# Nanobody variants against an N-acetyltransferase domain-containing protein

Target, an N-acetyltransferase domain-containing protein: MGDLEIRPTTAEDIPAVVAMLADDPLGARRESPDDLGPYLAAFERLRVDPNQHLVVAVRDGRVVGTLQLTIVPGLSRRGATRSIVEGVRIHRDERGGGLGTQLIEWAIDESRRQNCHLVQLTSDKTRTDAHRFYERLGFEASHTGFKLQL

Starting nanobody, numbered sequentially along the chain: DVQLVESGGGLVQPGGSLRLSCAASGRTDSIYVMGWFRQAPGKEREFIGAIFRYSGATYYAVSEKGRFTISRDNSKNTLYLQMNSLRPEDTAVYYCAANERLNRFEREESYQYWGQGTLVTVSS

In silico complex, binder last:
Amino acid sequence: MGDLEIRPTTAEDIPAVVAMLADDPLGARRESPDDLGPYLAAFERLRVDPNQHLVVAVRDGRVVGTLQLTIVPGLSRRGATRSIVEGVRIHRDERGGGLGTQLIEWAIDESRRQNCHLVQLTSDKTRTDAHRFYERLGFEASHTGFKLQL
Amino acid sequence: DVQLVESGGGLVQPGGSLRLSCAASGRTDSIYVMGWFRQAPGKEREFIGAIFRYSGATYYAVSEKGRFTISRDNSKNTLYLQMNSLRPEDTAVYYCAANERLNRFEREESYQYWGQGTLVTVSS
Repeated sequence: MGDLEIRPTTAEDIPAVVAMLADDPLGARRESPDDLGPYLAAFERLRVDPNQHLVVAVRDGRVVGTLQLTIVPGLSRRGATRSIVEGVRIHRDERGGGLGTQLIEWAIDESRRQNCHLVQLTSDKTRTDAHRFYERLGFEASHTGFKLQL
Repeated sequence: DVQLVESGGGLVQPGGSLRLSCAASGRTDSIYVMGWFRQAPGKEREFIGAIFRYSGATYYAVSEKGRFTISRDNSKNTLYLQMNSLRPEDTAVYYCAANERLNRFEREESYQYWGQGTLVTVSS
């Protein structure tokens, strides 16, 4: 593994981040890399939210990965805080090299610094490689996710 | 399988320093966390600290803050524990351990592989 920097995302990173989101069978159907307006507007909302941590992994000046970590304060379980990992993407040229594990390690480390007792994520039912990846790292598929389109 | 061999233990005077090493061999690509534990005479084994394989992030038991440092040399598949300002209470057998998962790494039950231990004695 070469030297990586994981740092907060800047507006200049957004084209590369969106490209990685779109470079994916599911992402290609729902992302619009040729129209960055919605993404830049969302980024401004994320940037100022202290519970939102959108980060990039950078190697040799190039964005090679991304992850969004959301800190979720809660009332249940005696006020326990948890975190949610979303949008984990690796540049195609870096896949298979351990970068995904390093991004998840960063998320766990940040979650512990934020006093989270739990790190959770969801993954599309069709992404069986991702399911094996998370299970090998210690995540448990202990709950069913429900979505309602609005 | 993974084999772990600790070294570097010995007799040291109070206030002294010692660096322990743990050489890992075998199928180490399945290991995500490496940890150090110790067991003093008559006591249960206790967690000292751990390091993540890829990020290198380190974690320490509250009781060990400031005196012990965990590091590793990836080119040699070796884990280190630097112990400073040693006290007679640090006398124990020190164990290196390897965990195939990222969760619950403060618990000895989470570790699948263990070294045989190296004795550290802190005495005049």

All structures here are modeled, so every effect on binding is a prediction rather than a measurement.

## 1. F52→W

What happens when the binder's F52, in CDR2, becomes tryptophan?

Result: The variant ranks far worse than the starting design, which remains the reference. F52 rests against the target's helical residues E105 and I108, whereas the tryptophan variant has no reliable bound pose. The larger ring may not fit beside this helix.

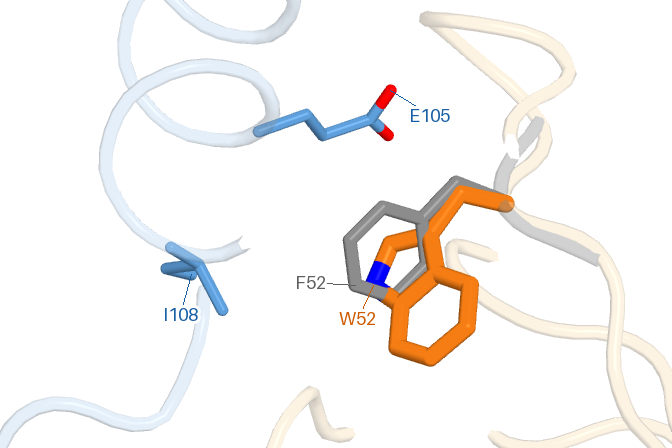
F52→W overlaid on the reference pose, with the old side chain gray, the new one orange, and target residues E105 and I108 blue. Here and below, any dashes link polar atoms that lie close in one sampled model; the text goes by what most predictions agree on, which may be fewer bonds.

## 2. F105→L

How does leucine compare with the binder's F105 in CDR3?

Result: It scores below the reference. F105 lies against target R112, and with leucine the binder's placement becomes uncertain. An aromatic face may suit arginine's flat, charged group better than a branched aliphatic chain does.

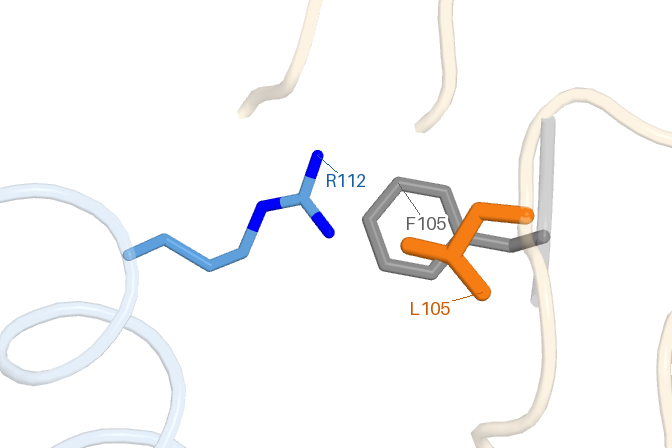
F105→L overlaid on the reference pose, beside target R112.

## 3. N103→Y

What does tyrosine do in place of N103 in CDR3?

Result: Predicted binding is much weaker. N103 only grazes target L137 and G138, and no dependable pose emerges with tyrosine. There may be little room for a large ring here.

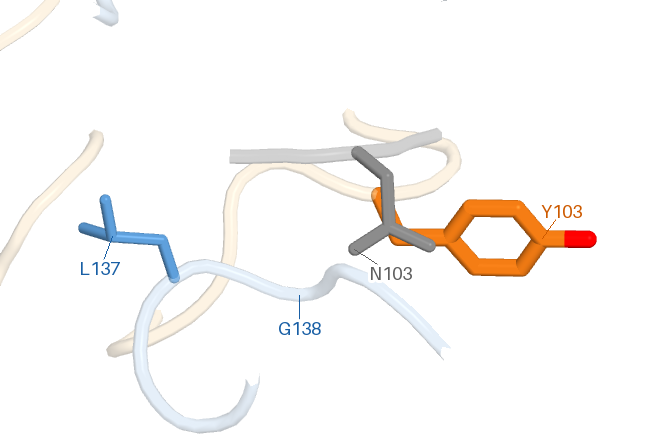
N103→Y overlaid on the reference pose, near target L137 and G138.

## 4. Y59→W

How does the binder fare with tryptophan replacing Y59 in CDR2?

Result: It scores far below the reference. Y59 hydrogen-bonds to target D109 and leans on target R112, while the variant cannot be placed with confidence. Tryptophan adds bulk and lacks the hydroxyl, and either difference could matter.

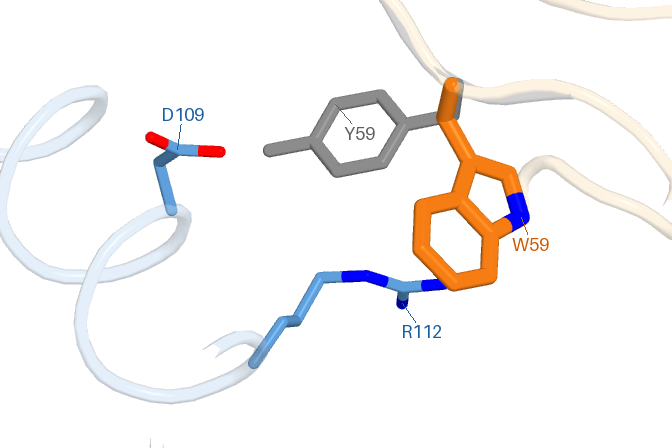
Y59→W overlaid on the reference pose, with target D109 and R112.

## 5. Y54→L

What follows from exchanging CDR2's Y54 for leucine?

Result: The change is predicted to destabilize the complex greatly. Y54 spreads across target T101, Q102 and E105, and its backbone hydrogen-bonds to E105. Leucine leaves the pose unresolved, perhaps because it cannot cover this stretch of helix as a broad ring does.

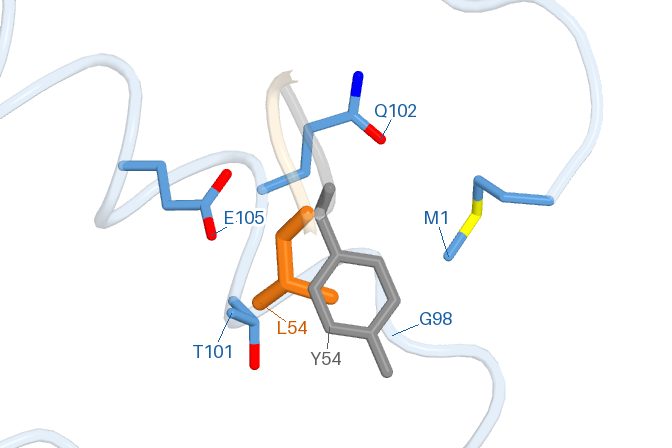
Y54→L overlaid on the reference pose, with target residues including T101, Q102 and E105.

## 6. Y32→L

What is the effect of leucine in place of Y32 in CDR1?

Result: The variant ranks far better and becomes the reference. Y32 touches target T101, R136 and L137 and hydrogen-bonds to R136, while L32 keeps only the L137 contact. These losses do not explain the gain, though a smaller side chain may let the surrounding loops settle more comfortably.

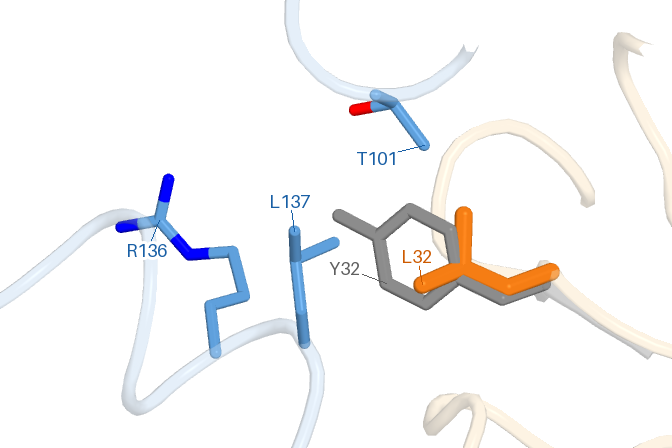
Y32→L with target T101, R136 and L137.

## 7. F52→H

With L32 in the binder, how does histidine do in place of F52?

Result: The variant is predicted to bind far more weakly. Phenylalanine's contacts with target E105 and I108 give way to an uncertain pose. Histidine keeps a ring but is more polar, which suggests that this position needs nonpolar character.

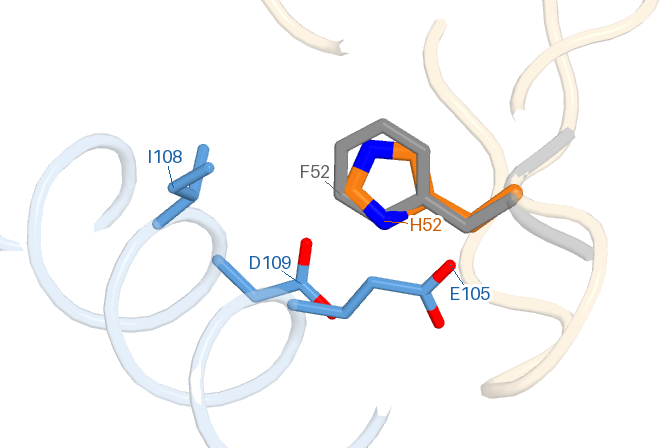
F52→H with target E105, I108 and D109.

## 8. R53→N

Where does the binder rank when R53 in CDR2 becomes asparagine?

Result: It ranks worse than the reference. Both residues merely brush target E105, but the neighboring binder residue Y54 loses its packing against that glutamate. Arginine may help indirectly, by supporting the loop's shape or offering positive charge near an acidic surface.

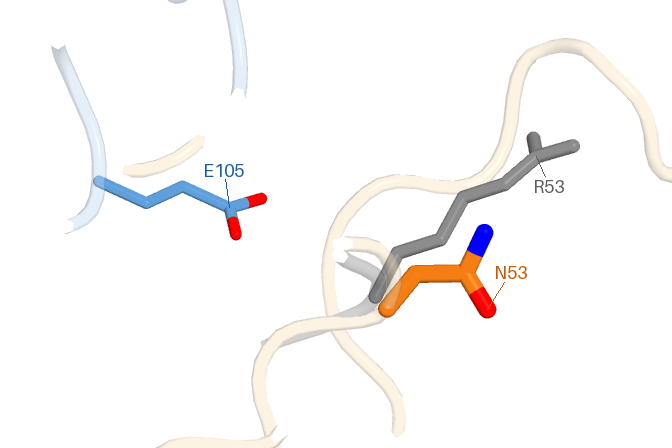
R53→N beside target E105.

## 9. F52→L

What happens if the binder's F52 becomes leucine?

Result: Predicted binding is tighter, and L52 joins L32 in the reference. Leucine keeps the contact with target E105 and gives up target I108. Elsewhere, binder S55 switches a hydrogen bond from target E105 to D109, binder L32 shifts from target L137 to T101, and binder Y54 loses contact with target G98. A compact nonpolar residue seems to let the binder reseat along the helix.

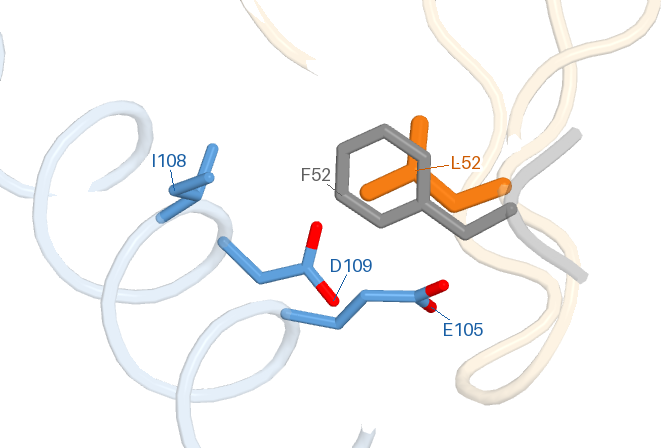
F52→L with target E105, I108 and D109.

## 10. L52→N

How does asparagine compare with the binder's new L52?

Result: It scores far below the reference. L52 sits against target E105, whereas the asparagine variant has no trustworthy pose. The two side chains are similar in size, so polarity is the likely problem, as with histidine.

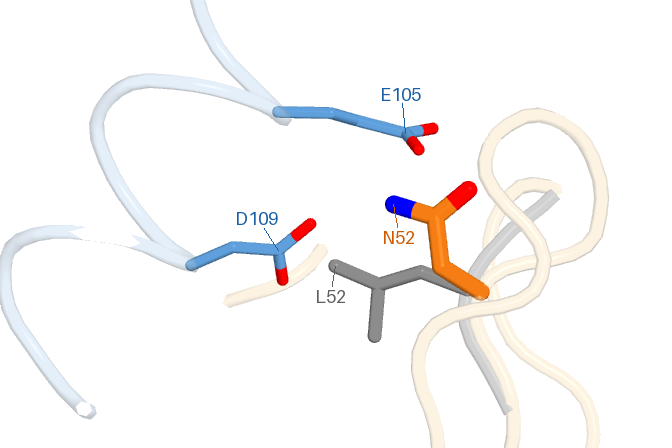
L52→N overlaid on the reference pose, with target E105 and D109.

## 11. S30→N

What comes of replacing S30 in CDR1 with asparagine?

Result: The variant ranks about the same, and the reference keeps serine. Neither residue makes a lasting contact with the target, which probably explains why this exchange of small polar groups matters little.

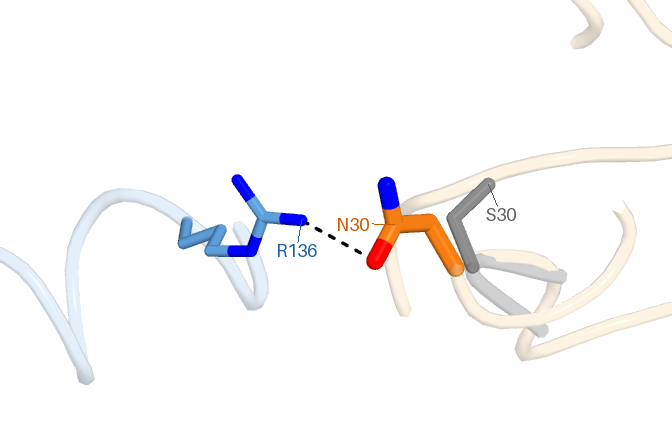
S30→N with target R136.

## 12. Y54→F

What does removing the hydroxyl from the binder's Y54 do?

Result: The phenylalanine variant is predicted to bind more weakly. It retains the packing against target T101, Q102 and E105 and the backbone hydrogen bond to E105, so the contacts do not account for the drop. Together with the leucine variant, this suggests that both ring and hydroxyl contribute.

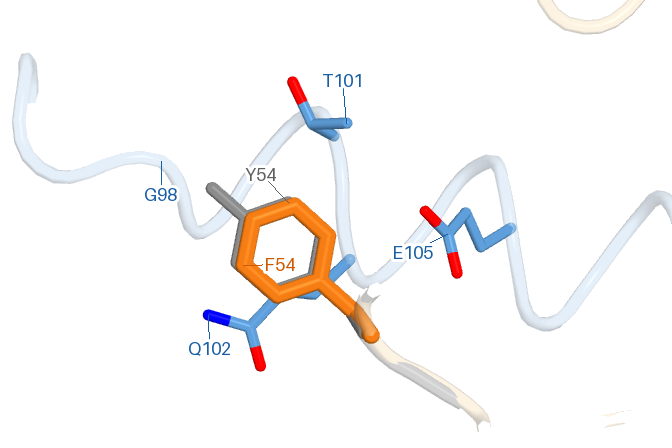
Y54→F with target G98, T101, Q102 and E105.

## 13. Y59→E

How does the complex respond to glutamate in place of the binder's Y59?

Result: A large destabilization is predicted. E59 still touches target R112, but the hydrogen bond to target D109 is gone and two negative charges now sit close together, a likely source of repulsion. Binder L32 and S55 revert to target L137 and E105, respectively, and binder R101 gains a hydrogen bond to the backbone of target E135, apparently without making up the loss.

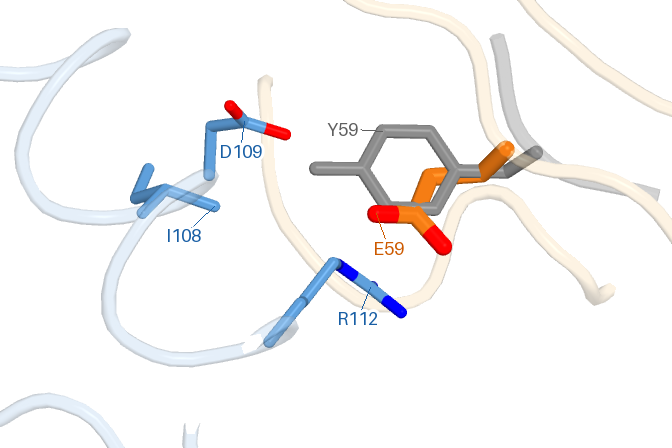
Y59→E with target I108, D109 and R112.

## 14. A57→S

What happens when CDR2's A57 becomes serine?

Result: The variant scores above the reference and replaces it, carrying L32, L52 and S57 forward. Alanine makes only glancing contact with target D109, whereas serine hydrogen-bonds to it. The added hydroxyl probably helps by giving the carboxylate a partner with little extra bulk.

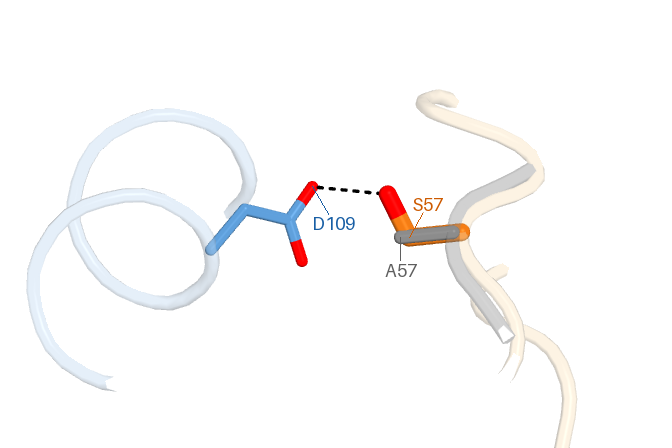
A57→S beside target D109.

## 15. R101→E

What does reversing the charge of R101 in CDR3 do?

Result: The glutamate variant ranks worse. Both residues lie against target L137 and G138, but binder N103 loses its contact with G138. Negative charge may be less welcome at the end of this target helix, where backbone carbonyls tend to be exposed.

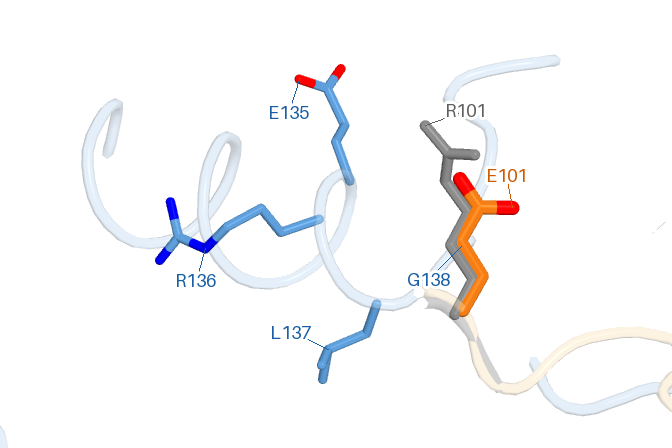
R101→E with target E135, R136, L137 and G138.

## 16. R101→L

How does a nonpolar leucine fare in place of the binder's R101?

Result: Binding is predicted to be far weaker. Leucine keeps the contacts with target L137 and G138 and adds target R136, while binder L52 loses its contact with target E105. Since glutamate also ranks worse, arginine's length and positive charge may both help position the binder.

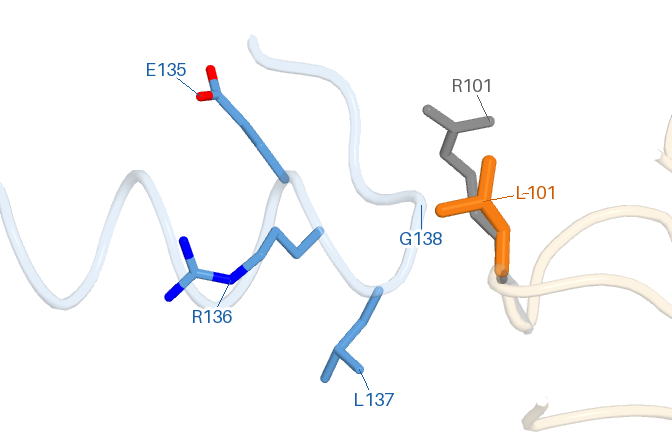
R101→L with target E135, R136, L137 and G138.

## 17. S57→D

What is the effect of aspartate in place of the binder's S57?

Result: The variant scores far below the reference. D57 forms a salt bridge with target R113, but it trades serine's hydrogen bond to target D109 for a close approach of like charges. Binder L52 gains contact with D109 and binder R53 a backbone hydrogen bond to target E105, while binder L102 loses its packing against target L137. Repulsion and lost packing plausibly outweigh the additions.

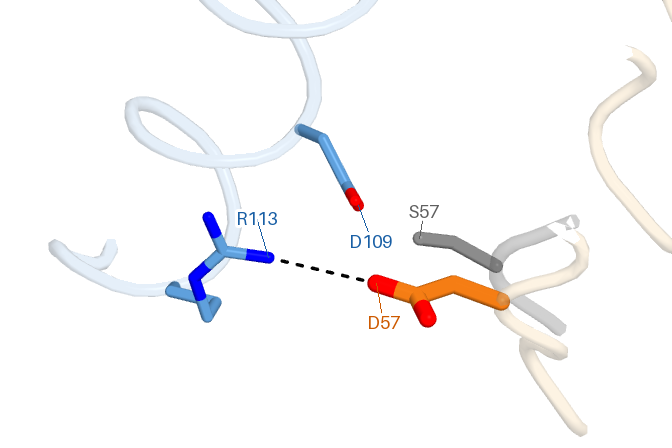
S57→D with target D109 and R113.

## The best design and what the target wants

Variant 14, carrying Y32→L/F52→L/A57→S, is the best overall. It ranks far better than the start and has a confidently predicted interface.

Its sequence: DVQLVESGGGLVQPGGSLRLSCAASGRTDSILVMGWFRQAPGKEREFIGAILRYSGSTYYAVSEKGRFTISRDNSKNTLYLQMNSLRPEDTAVYYCAANERLNRFEREESYQYWGQGTLVTVSS

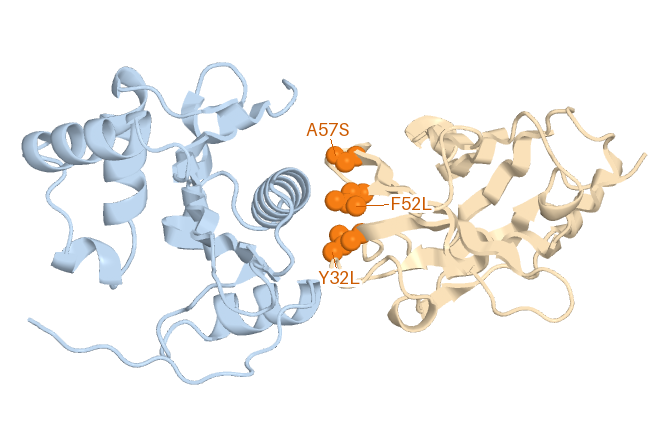
The whole final complex, with the target pale blue, the binder pale orange, and side chains that differ from the start as orange spheres.

The predictions favor a CDR2 that meets the target's acidic helix with close packing and neutral hydrogen-bond donors. Binder Y54 covers target T101, Q102 and E105, while binder S55, S57 and Y59 hydrogen-bond to target D109. At binder positions 32 and 52, leucine is preferred to the starting aromatic residues.

In CDR3, the predictions favor keeping arginine at 101 and a small asparagine at 103 near target G138, and an aromatic ring at 105 against target R112. Binder L102 contacts target E105, I108 and L137 and shares a backbone hydrogen bond with L137, and binder E106 forms a salt bridge with target R112, though no variant tests either position.

The changes predicted to weaken binding include acidic residues at binder positions 57 and 59, facing target D109, and oversized or polar residues at binder position 52. The predictions likewise argue against a large ring at 103 and against the tested replacements for the binder's R53, Y54, Y59, R101 and F105.